# Fitting a nanobody to a patchwork of charges

A surface that mixes acidic, basic and hydrophobic side chains poses a chemical problem: a charge that suits one neighbour may repel the next, and a nonpolar group may cover a polar atom that needs a partner. Such a site lies on the strands and loops of this target, an (S)-ureidoglycine aminohydrolase cupin domain-containing protein from Alphaproteobacteria. The structures and outcomes described here all come from computer predictions of the interface, not from measurements.

Target sequence: MNKGLITNFSKNAPVRQVVDDTKNNISGDPLFGRWLHFEDRSGVIRSGVWEANKSVFLDVMDGIVEFCQIIEGEVTIKSLDDGTVQTMKVGDAFVMENGSRMEWTVDNYVKKTFVIVRIAENRD

Starting nanobody: QVQLQESGGGLVQPGGSLRLSCAASGSGISDYTFGWYRQPPGKQREWVATISSKDRTKYADSVKGRFAISRDNAKNTVYLQMNDLKPEDTAVYYCNADDTFFYSWGQGTQVTVSS

In silico complex, binder last:
Amino acid sequence: MNKGLITNFSKNAPVRQVVDDTKNNISGDPLFGRWLHFEDRSGVIRSGVWEANKSVFLDVMDGIVEFCQIIEGEVTIKSLDDGTVQTMKVGDAFVMENGSRMEWTVDNYVKKTFVIVRIAENRD
Amino acid sequence: QVQLQESGGGLVQPGGSLRLSCAASGSGISDYTFGWYRQPPGKQREWVATISSKDRTKYADSVKGRFAISRDNAKNTVYLQMNDLKPEDTAVYYCNADDTFFYSWGQGTQVTVSS
Repeated sequence: MNKGLITNFSKNAPVRQVVDDTKNNISGDPLFGRWLHFEDRSGVIRSGVWEANKSVFLDVMDGIVEFCQIIEGEVTIKSLDDGTVQTMKVGDAFVMENGSRMEWTVDNYVKKTFVIVRIAENRD
Repeated sequence: QVQLQESGGGLVQPGGSLRLSCAASGSGISDYTFGWYRQPPGKQREWVATISSKDRTKYADSVKGRFAISRDNAKNTVYLQMNDLKPEDTAVYYCNADDTFFYSWGQGTQVTVSS
């Protein structure tokens, strides 16, 4: 039993992974980085820190919901579902719901904390 | 879930070559991003190379021009060709597979470069 455990992202950082989580890089040659601080034993929750350099890419929430909070830099996100466009800056927090299709534009740099939750089909 | 097993490590003299293999089982690998990482003696694990599901490759500066990552989806295997090896390349080398839902590491293979 793991009662009372706290995973502090500021301590004992995991290896920085270079990742390519997107299927469709639209422009740039991004070097996406991720520190995966927490993954639950059942594979339902992942949490950590993620970063990107200058890039434009498609991000699709397929079977997941993702919470993000920007901790450095900024990103502009366009919803491909309704065309809304928002620029997310340090301190902004947002949720991308299952089925969302987003275009991310990183003009310079962005870093965020995230929580990804896998959803069960029958919970829709 | 994908399970990973590295092989091909060993003792080699400086300037030599080795080819590491990362055999995957449990599922096909076409949707996965793969990476090679290494842990030098007394140091933290560090990134070496990545190959995306679309065969885009990226390398750490310390290995550019000497190492090449590749994949063979039909054989469920990812490779790291290491040329012009140097003593600082001495490490345990780990294969990593990742997609949106699943994340796996291999057990590692020792590479030792010494005269």

Residues are numbered sequentially along each chain, without an antibody numbering scheme. Every mutation is in the nanobody, and each variant is made from and compared with the parent, the best design up to that point.

## The three CDR loops

What does Ser53 to Gln do in CDR2?

Result: The modelled interface is essentially unchanged, and the parent stays. Ser53 has no lasting contact with the target, while the longer Gln forms hydrogen bonds with target Asp21 and the backbone of Thr22. Exposed bonds like these may offer little over bonds to water.

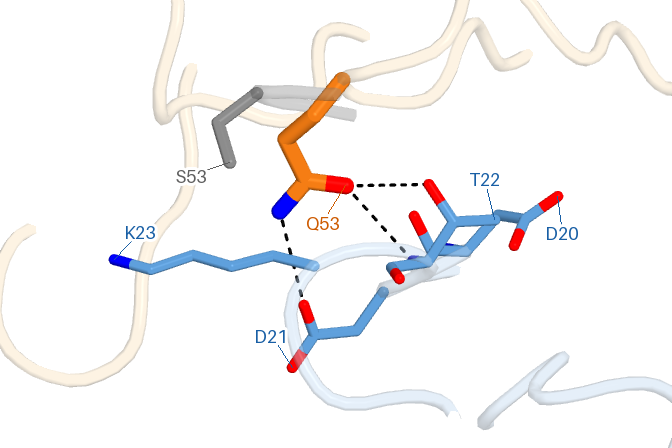
Ser53 to Gln near target Asp20, Asp21, Thr22 and Lys23, with the old side chain gray, the new one orange and target residues blue. Only one of the repeated predictions is pictured each time, with dashes for its possible hydrogen bonds; some don't hold up in repeat predictions, and the text doesn't count them.

How does CDR3 respond to Asp98 to Ile together with Tyr103 to Phe?

Result: The pair is expected to hurt badly and is dropped. No reliable binding arrangement emerges. In the parent, Asp98 forms salt bridges with target Arg34 and Arg46, despite lying near the like-charged Asp21, and Tyr103 rests against target Leu36. Removing a carboxylate from two arginines is a plausible cause, but the mutations are not tested separately on this parent.

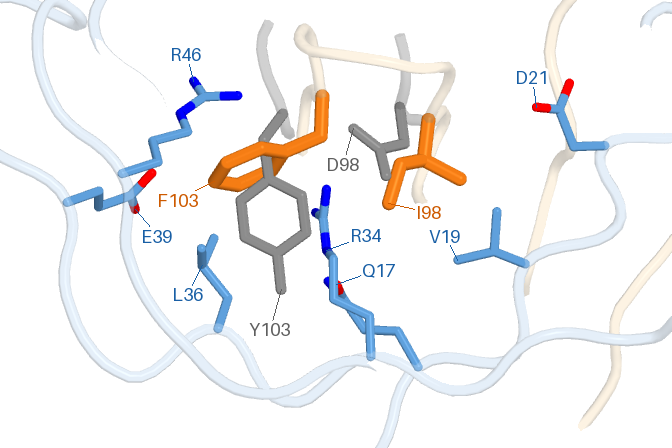
Asp98 to Ile and Tyr103 to Phe, with target residues including Arg34, Leu36 and Arg46.

What follows from Phe34 to Met in CDR1?

Result: The modelled interface deteriorates, so Phe34 stays. Neither side chain makes sustained contact with the target, and the contacts do not explain the loss. This position usually faces a nanobody's core, so an indirect effect on loop support is possible.

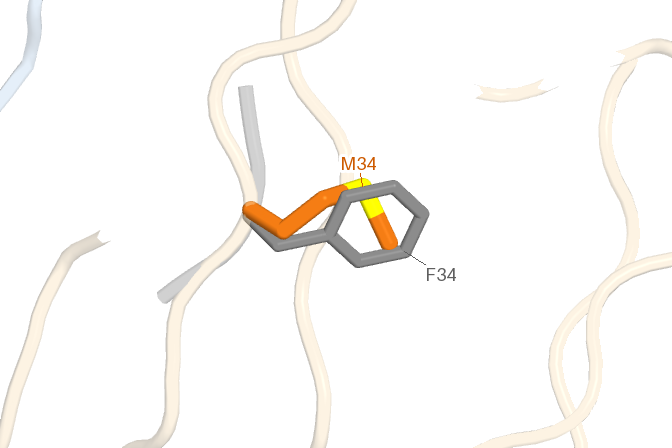
Phe34 to Met, with no target residue close enough to be drawn.

How does CDR2 fare with Ser52 to Trp and Arg56 to His?

Result: A large reduction in affinity is expected, and the parent is retained. The prediction cannot place this variant with confidence. In the parent, little Ser52 sits against target Asp20, and Arg56 forms salt bridges with target Asp20 and Asp29. Crowding by Trp or loss of positive charge could each contribute.

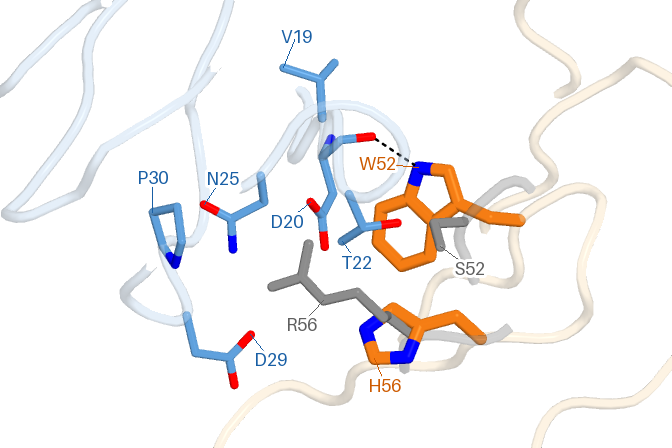
Ser52 to Trp and Arg56 to His, with target residues including Asp20, Thr22 and Asp29.

What happens when Thr50 to His in CDR2 accompanies Phe102 to Tyr in CDR3?

Result: The modelled interface deteriorates sharply, and neither mutation is kept. The complex has no dependable geometry. Before the change, Thr50 hydrogen-bonds to the backbone of target Val18, while Phe102 lies against target Arg118 and bonds through its own backbone to Arg46. Both replacements add bulk, and the blame cannot be divided between them.

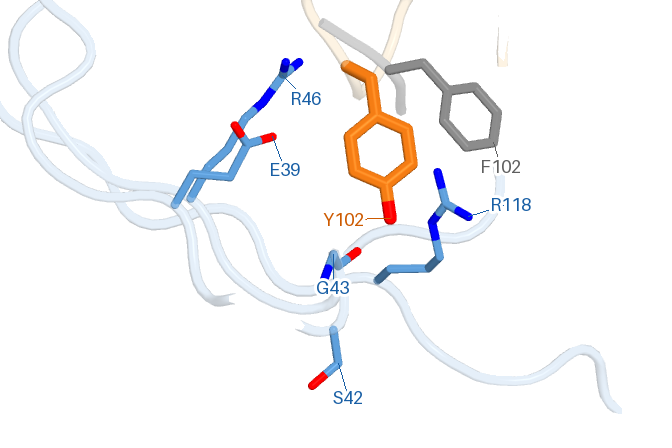
Phe102 to Tyr near target Glu39, Ser42, Gly43, Arg46 and Arg118.

What is the effect of Lys58 to Phe in CDR2?

Result: This mutation is expected to reduce affinity and is set aside. Lys58 forms a salt bridge with target Asp29 and leans on Leu31. Phe still touches Leu31, but it loses the bridge and brings a nonpolar ring against target Asp20. Farther away, nanobody Phe101 loses contact with target Gly63. The aspartates probably favor a neighbour that can donate hydrogen bonds.

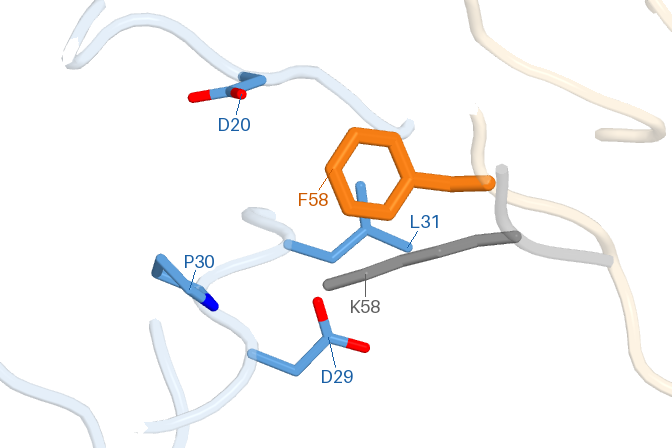
Lys58 to Phe beside target Asp20, Asp29, Pro30 and Leu31.

How do Asp31 to Gly and Thr33 to Val play out in CDR1?

Result: Little change in affinity is expected, and the parent remains. Position 31 makes no regular target contact in either form. Thr33 hydrogen-bonds to the backbone of target Asp20, whereas Val, similar in shape but lacking the hydroxyl, only grazes that residue. The bond appears dispensable, at least in this pairing.

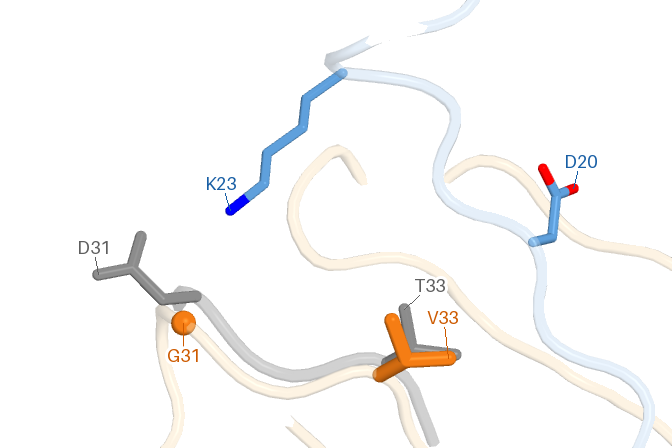
Asp31 to Gly and Thr33 to Val near target Asp20 and Lys23.

What does Thr50 to Arg do in CDR2?

Result: It is expected to hurt severely, so Thr50 stays. The parent's hydrogen bond to the backbone of target Val18 gives way to a complex too uncertain to interpret. Together with the earlier His variant, this single mutation suggests that there is little room for a large side chain so near the target's strand.

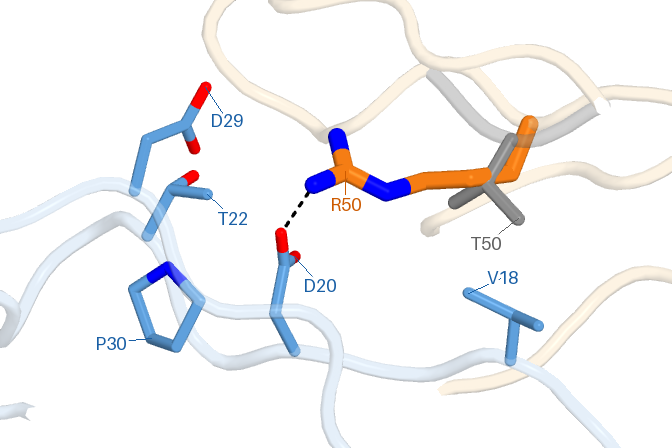
Thr50 to Arg, with target residues including Val18, Asp20 and Asp29.

## CDR3 and the target's arginines

What comes of combining Asp99 to Asn with Phe101 to Ile?

Result: The modelled interface improves, and this variant becomes the parent. The backbone of Asp99 bonds to target Arg46, but Asn99 has no consistent contact. Phe101 lies against target Gly63, Ile64 and Arg118, while Ile merely brushes Arg46, Asp62, Ile64 and Arg118. These lighter contacts do not account for the gain. The loop may settle differently, and neither mutation can be credited alone.

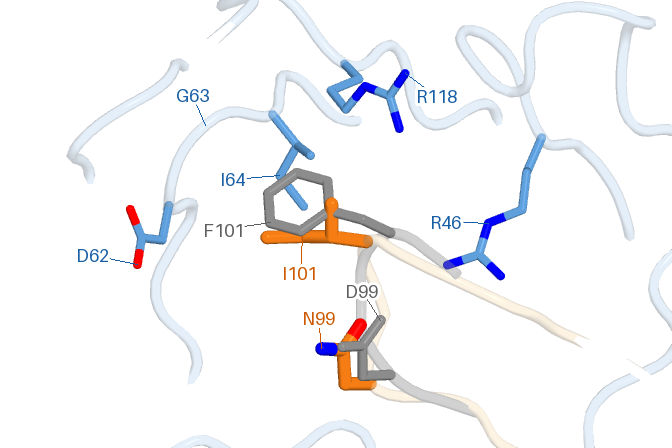
Asp99 to Asn and Phe101 to Ile, with target residues including Arg46, Ile64 and Arg118.

What is the outcome of Tyr103 to Asp?

Result: The mutation is expected to enhance affinity and is carried forward. In the current parent, Tyr103 hydrogen-bonds to target Gln17 and lies against Gln17, Arg34, Leu36 and Arg46. Asp keeps the Gln17 bond and the Leu36 contact, adds a salt bridge to Arg34, and bonds through its backbone to target Glu39.

Other contacts shift too: nanobody Asp98 now lies near target Glu39 instead of Asp21, and the backbone of nanobody Thr100 loses a bond to Arg46. The likeliest source of the gain is that a carboxylate complements Arg34 better than a ring does.

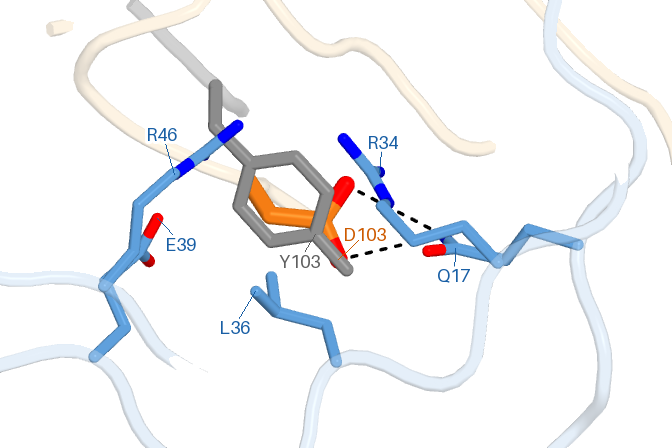
Tyr103 to Asp among target Gln17, Arg34, Leu36, Glu39 and Arg46.

How does the loop take Phe102 to Pro?

Result: Marked deterioration of the modelled interface follows, and Phe102 is retained. In this parent, Phe covers target Ser42 and Gly43, whereas Pro touches Glu39 instead. Nanobody Asp98 also moves away from Glu39 and loses its salt bridge to target Arg46. Proline restricts the backbone, so it may reshape the loop as well as removing an aromatic surface.

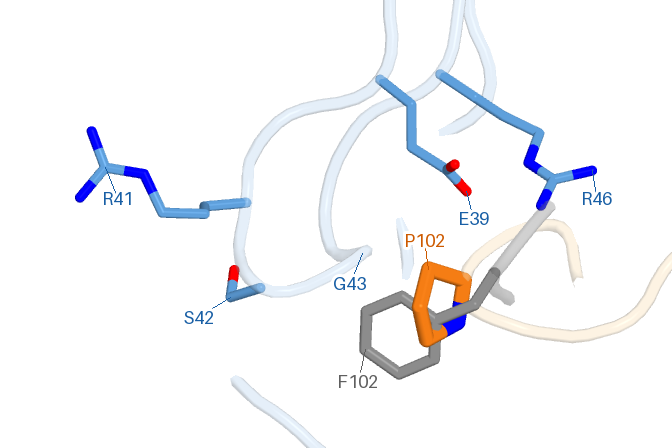
Phe102 to Pro near target Glu39, Arg41, Ser42, Gly43 and Arg46.

## CDR2 and the target's aspartates

What does Arg56 to His do on its own?

Result: It is expected neither to help nor to hurt appreciably, and the parent stays. The salt bridge from Arg56 to target Asp20 gives way to faint contacts with Asp20 and Thr22. Nanobody Trp47 gains contact with target Leu31, while Thr50 loses its bond to the Val18 backbone. This tolerance points toward Trp52 as the trouble in the earlier pair, although the parent has since changed.

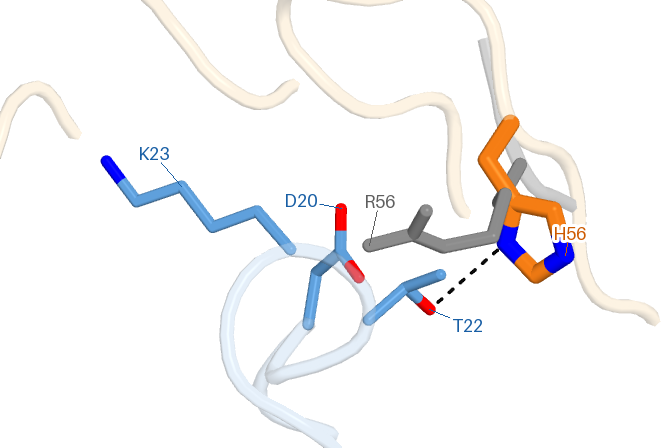
Arg56 to His beside target Asp20, Thr22 and Lys23.

And what of Arg56 to Gly?

Result: The modelled interface holds about level, so the parent again stays. Gly gives up the salt bridge and makes no persistent target contact, with the same shifts at Trp47 and Thr50 as for His. Since even removing the side chain is tolerated, the bridge to target Asp20 seems to add little net benefit.

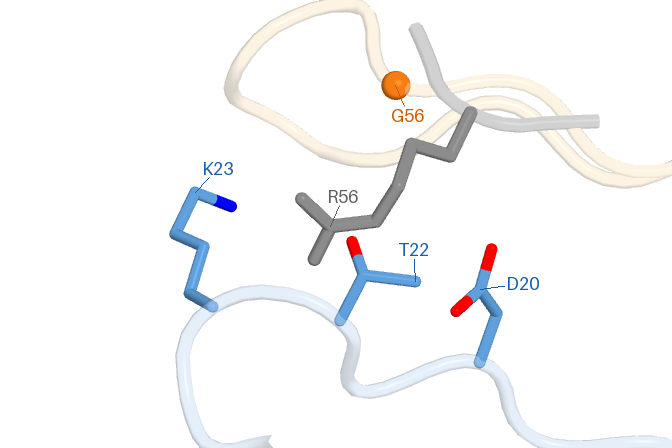
Arg56 to Gly beside target Asp20, Thr22 and Lys23.

How does Lys58 to Asn compare with the parent?

Result: It is expected to help, and Asn58 joins the parent. Lys58 forms a salt bridge with target Asp29, bonds to the backbone of Pro30 and touches Leu31. Asn keeps the Leu31 contact and trades the others for a hydrogen bond to target Asp20, while Thr50 loses its Val18 bond. Set beside the Phe variant, this suggests that position 58 needs polarity but not charge, and that a short amide fits well.

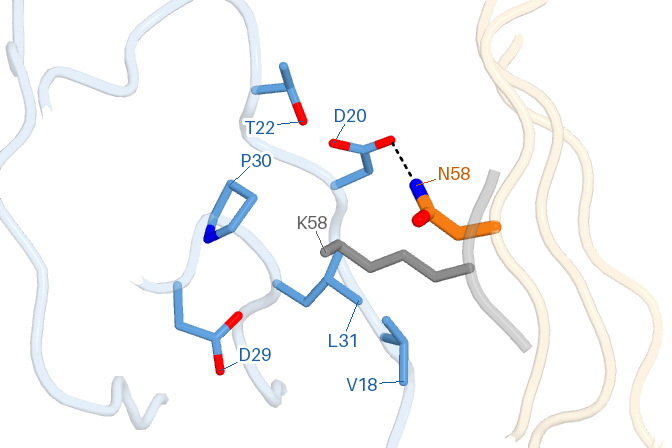
Lys58 to Asn, with target residues including Asp20, Asp29, Pro30 and Leu31.

## Both charged regions of the site

What happens with Arg56 to Tyr in CDR2 and Asp103 to Thr in CDR3?

Result: Reduced affinity is expected, and the pair is not adopted. Tyr56 keeps contact with target Thr22 and reaches Lys23, but loses the Asp20 salt bridge. Thr103 keeps the backbone bond to target Glu39 and adds hydrogen bonds to Glu39 and Arg46, while giving up Gln17, Arg34 and Leu36. Nanobody Phe102 gains contact with target Arg41. Because position 56 tolerates His and Gly, the loss of Asp103 is the likelier cause, though it is not isolated here.

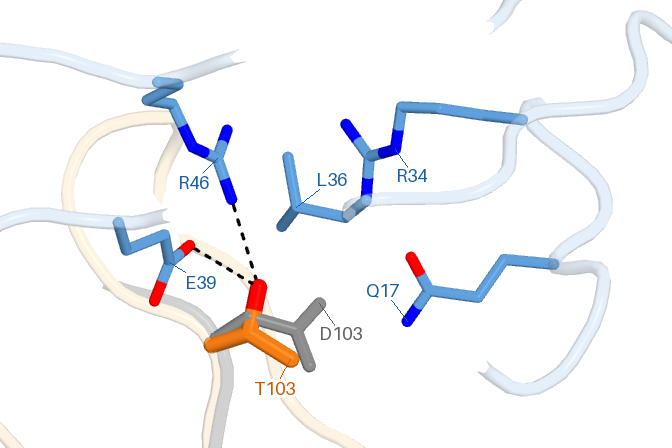
Asp103 to Thr among target Gln17, Arg34, Leu36, Glu39 and Arg46.

What does Asp103 to Phe do?

Result: The modelled interface deteriorates greatly, and Asp103 stays. Phe lies against target Gln17, Arg34, Leu36 and Arg46, but loses the salt bridge and both hydrogen bonds. Neighbouring contacts change as well: nanobody Ile101 leaves target Gly43, and Phe102 leaves Ser42 and gains Arg118. Nonpolar packing seems a poor substitute for polar pairing here.

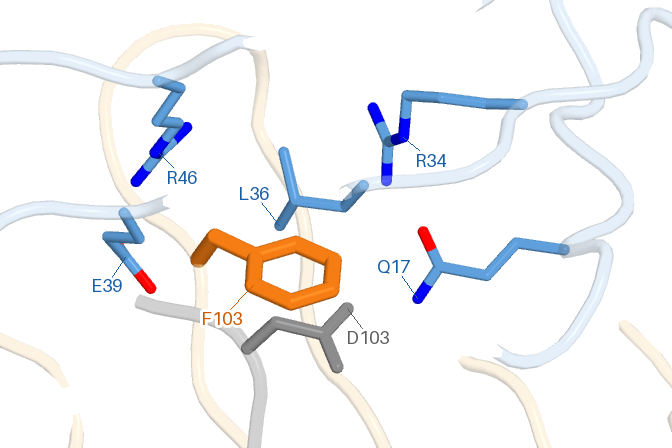
Asp103 to Phe among target Gln17, Arg34, Leu36, Glu39 and Arg46.

## The whole interface

The best design carries Lys58 to Asn, Asp99 to Asn, Phe101 to Ile and Tyr103 to Asp. Its modelled interface is confidently predicted and greatly improved over the start.

Final nanobody: QVQLQESGGGLVQPGGSLRLSCAASGSGISDYTFGWYRQPPGKQREWVATISSKDRTNYADSVKGRFAISRDNAKNTVYLQMNDLKPEDTAVYYCNADNTIFDSWGQGTQVTVSS

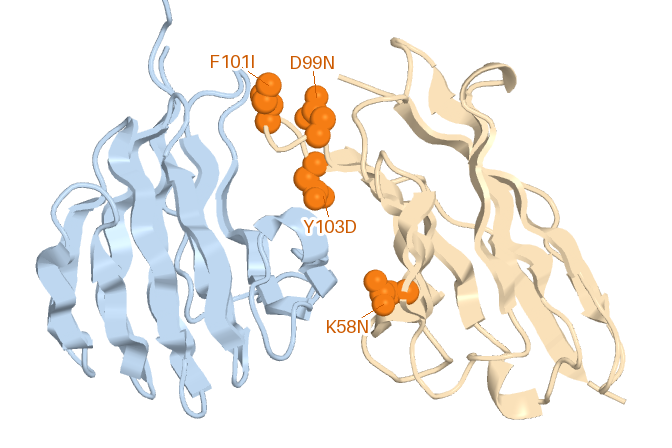
The final complex, with the target pale blue, the nanobody pale orange and side chains that differ from the start as orange spheres.

The predictions favor acidic CDR3 side chains facing the target's arginines. Nanobody Asp103 pairs with target Arg34 and bonds to Gln17, while Asp98 bridges Arg34 and Arg46, though its role is never tested alone. Phe102 covers target Ser42 and Gly43, and Ile101, introduced with Asn99, meets Gly43 and Arg118. In CDR2, a short polar side chain at position 58 suits target Asp20 and Leu31.

Nanobody Tyr37, Arg45, Trp47, Asn96 and Trp105 together hold target Val15, Gln17 and Val18, but no variant tests them. There appears to be more freedom at nanobody positions 31, 33, 53 and 56. The predictions argue against bulk at position 50 and probably 52, Met in place of Phe34, Pro at 102, and Phe at either 58 or 103, where the target seems to want a polar partner.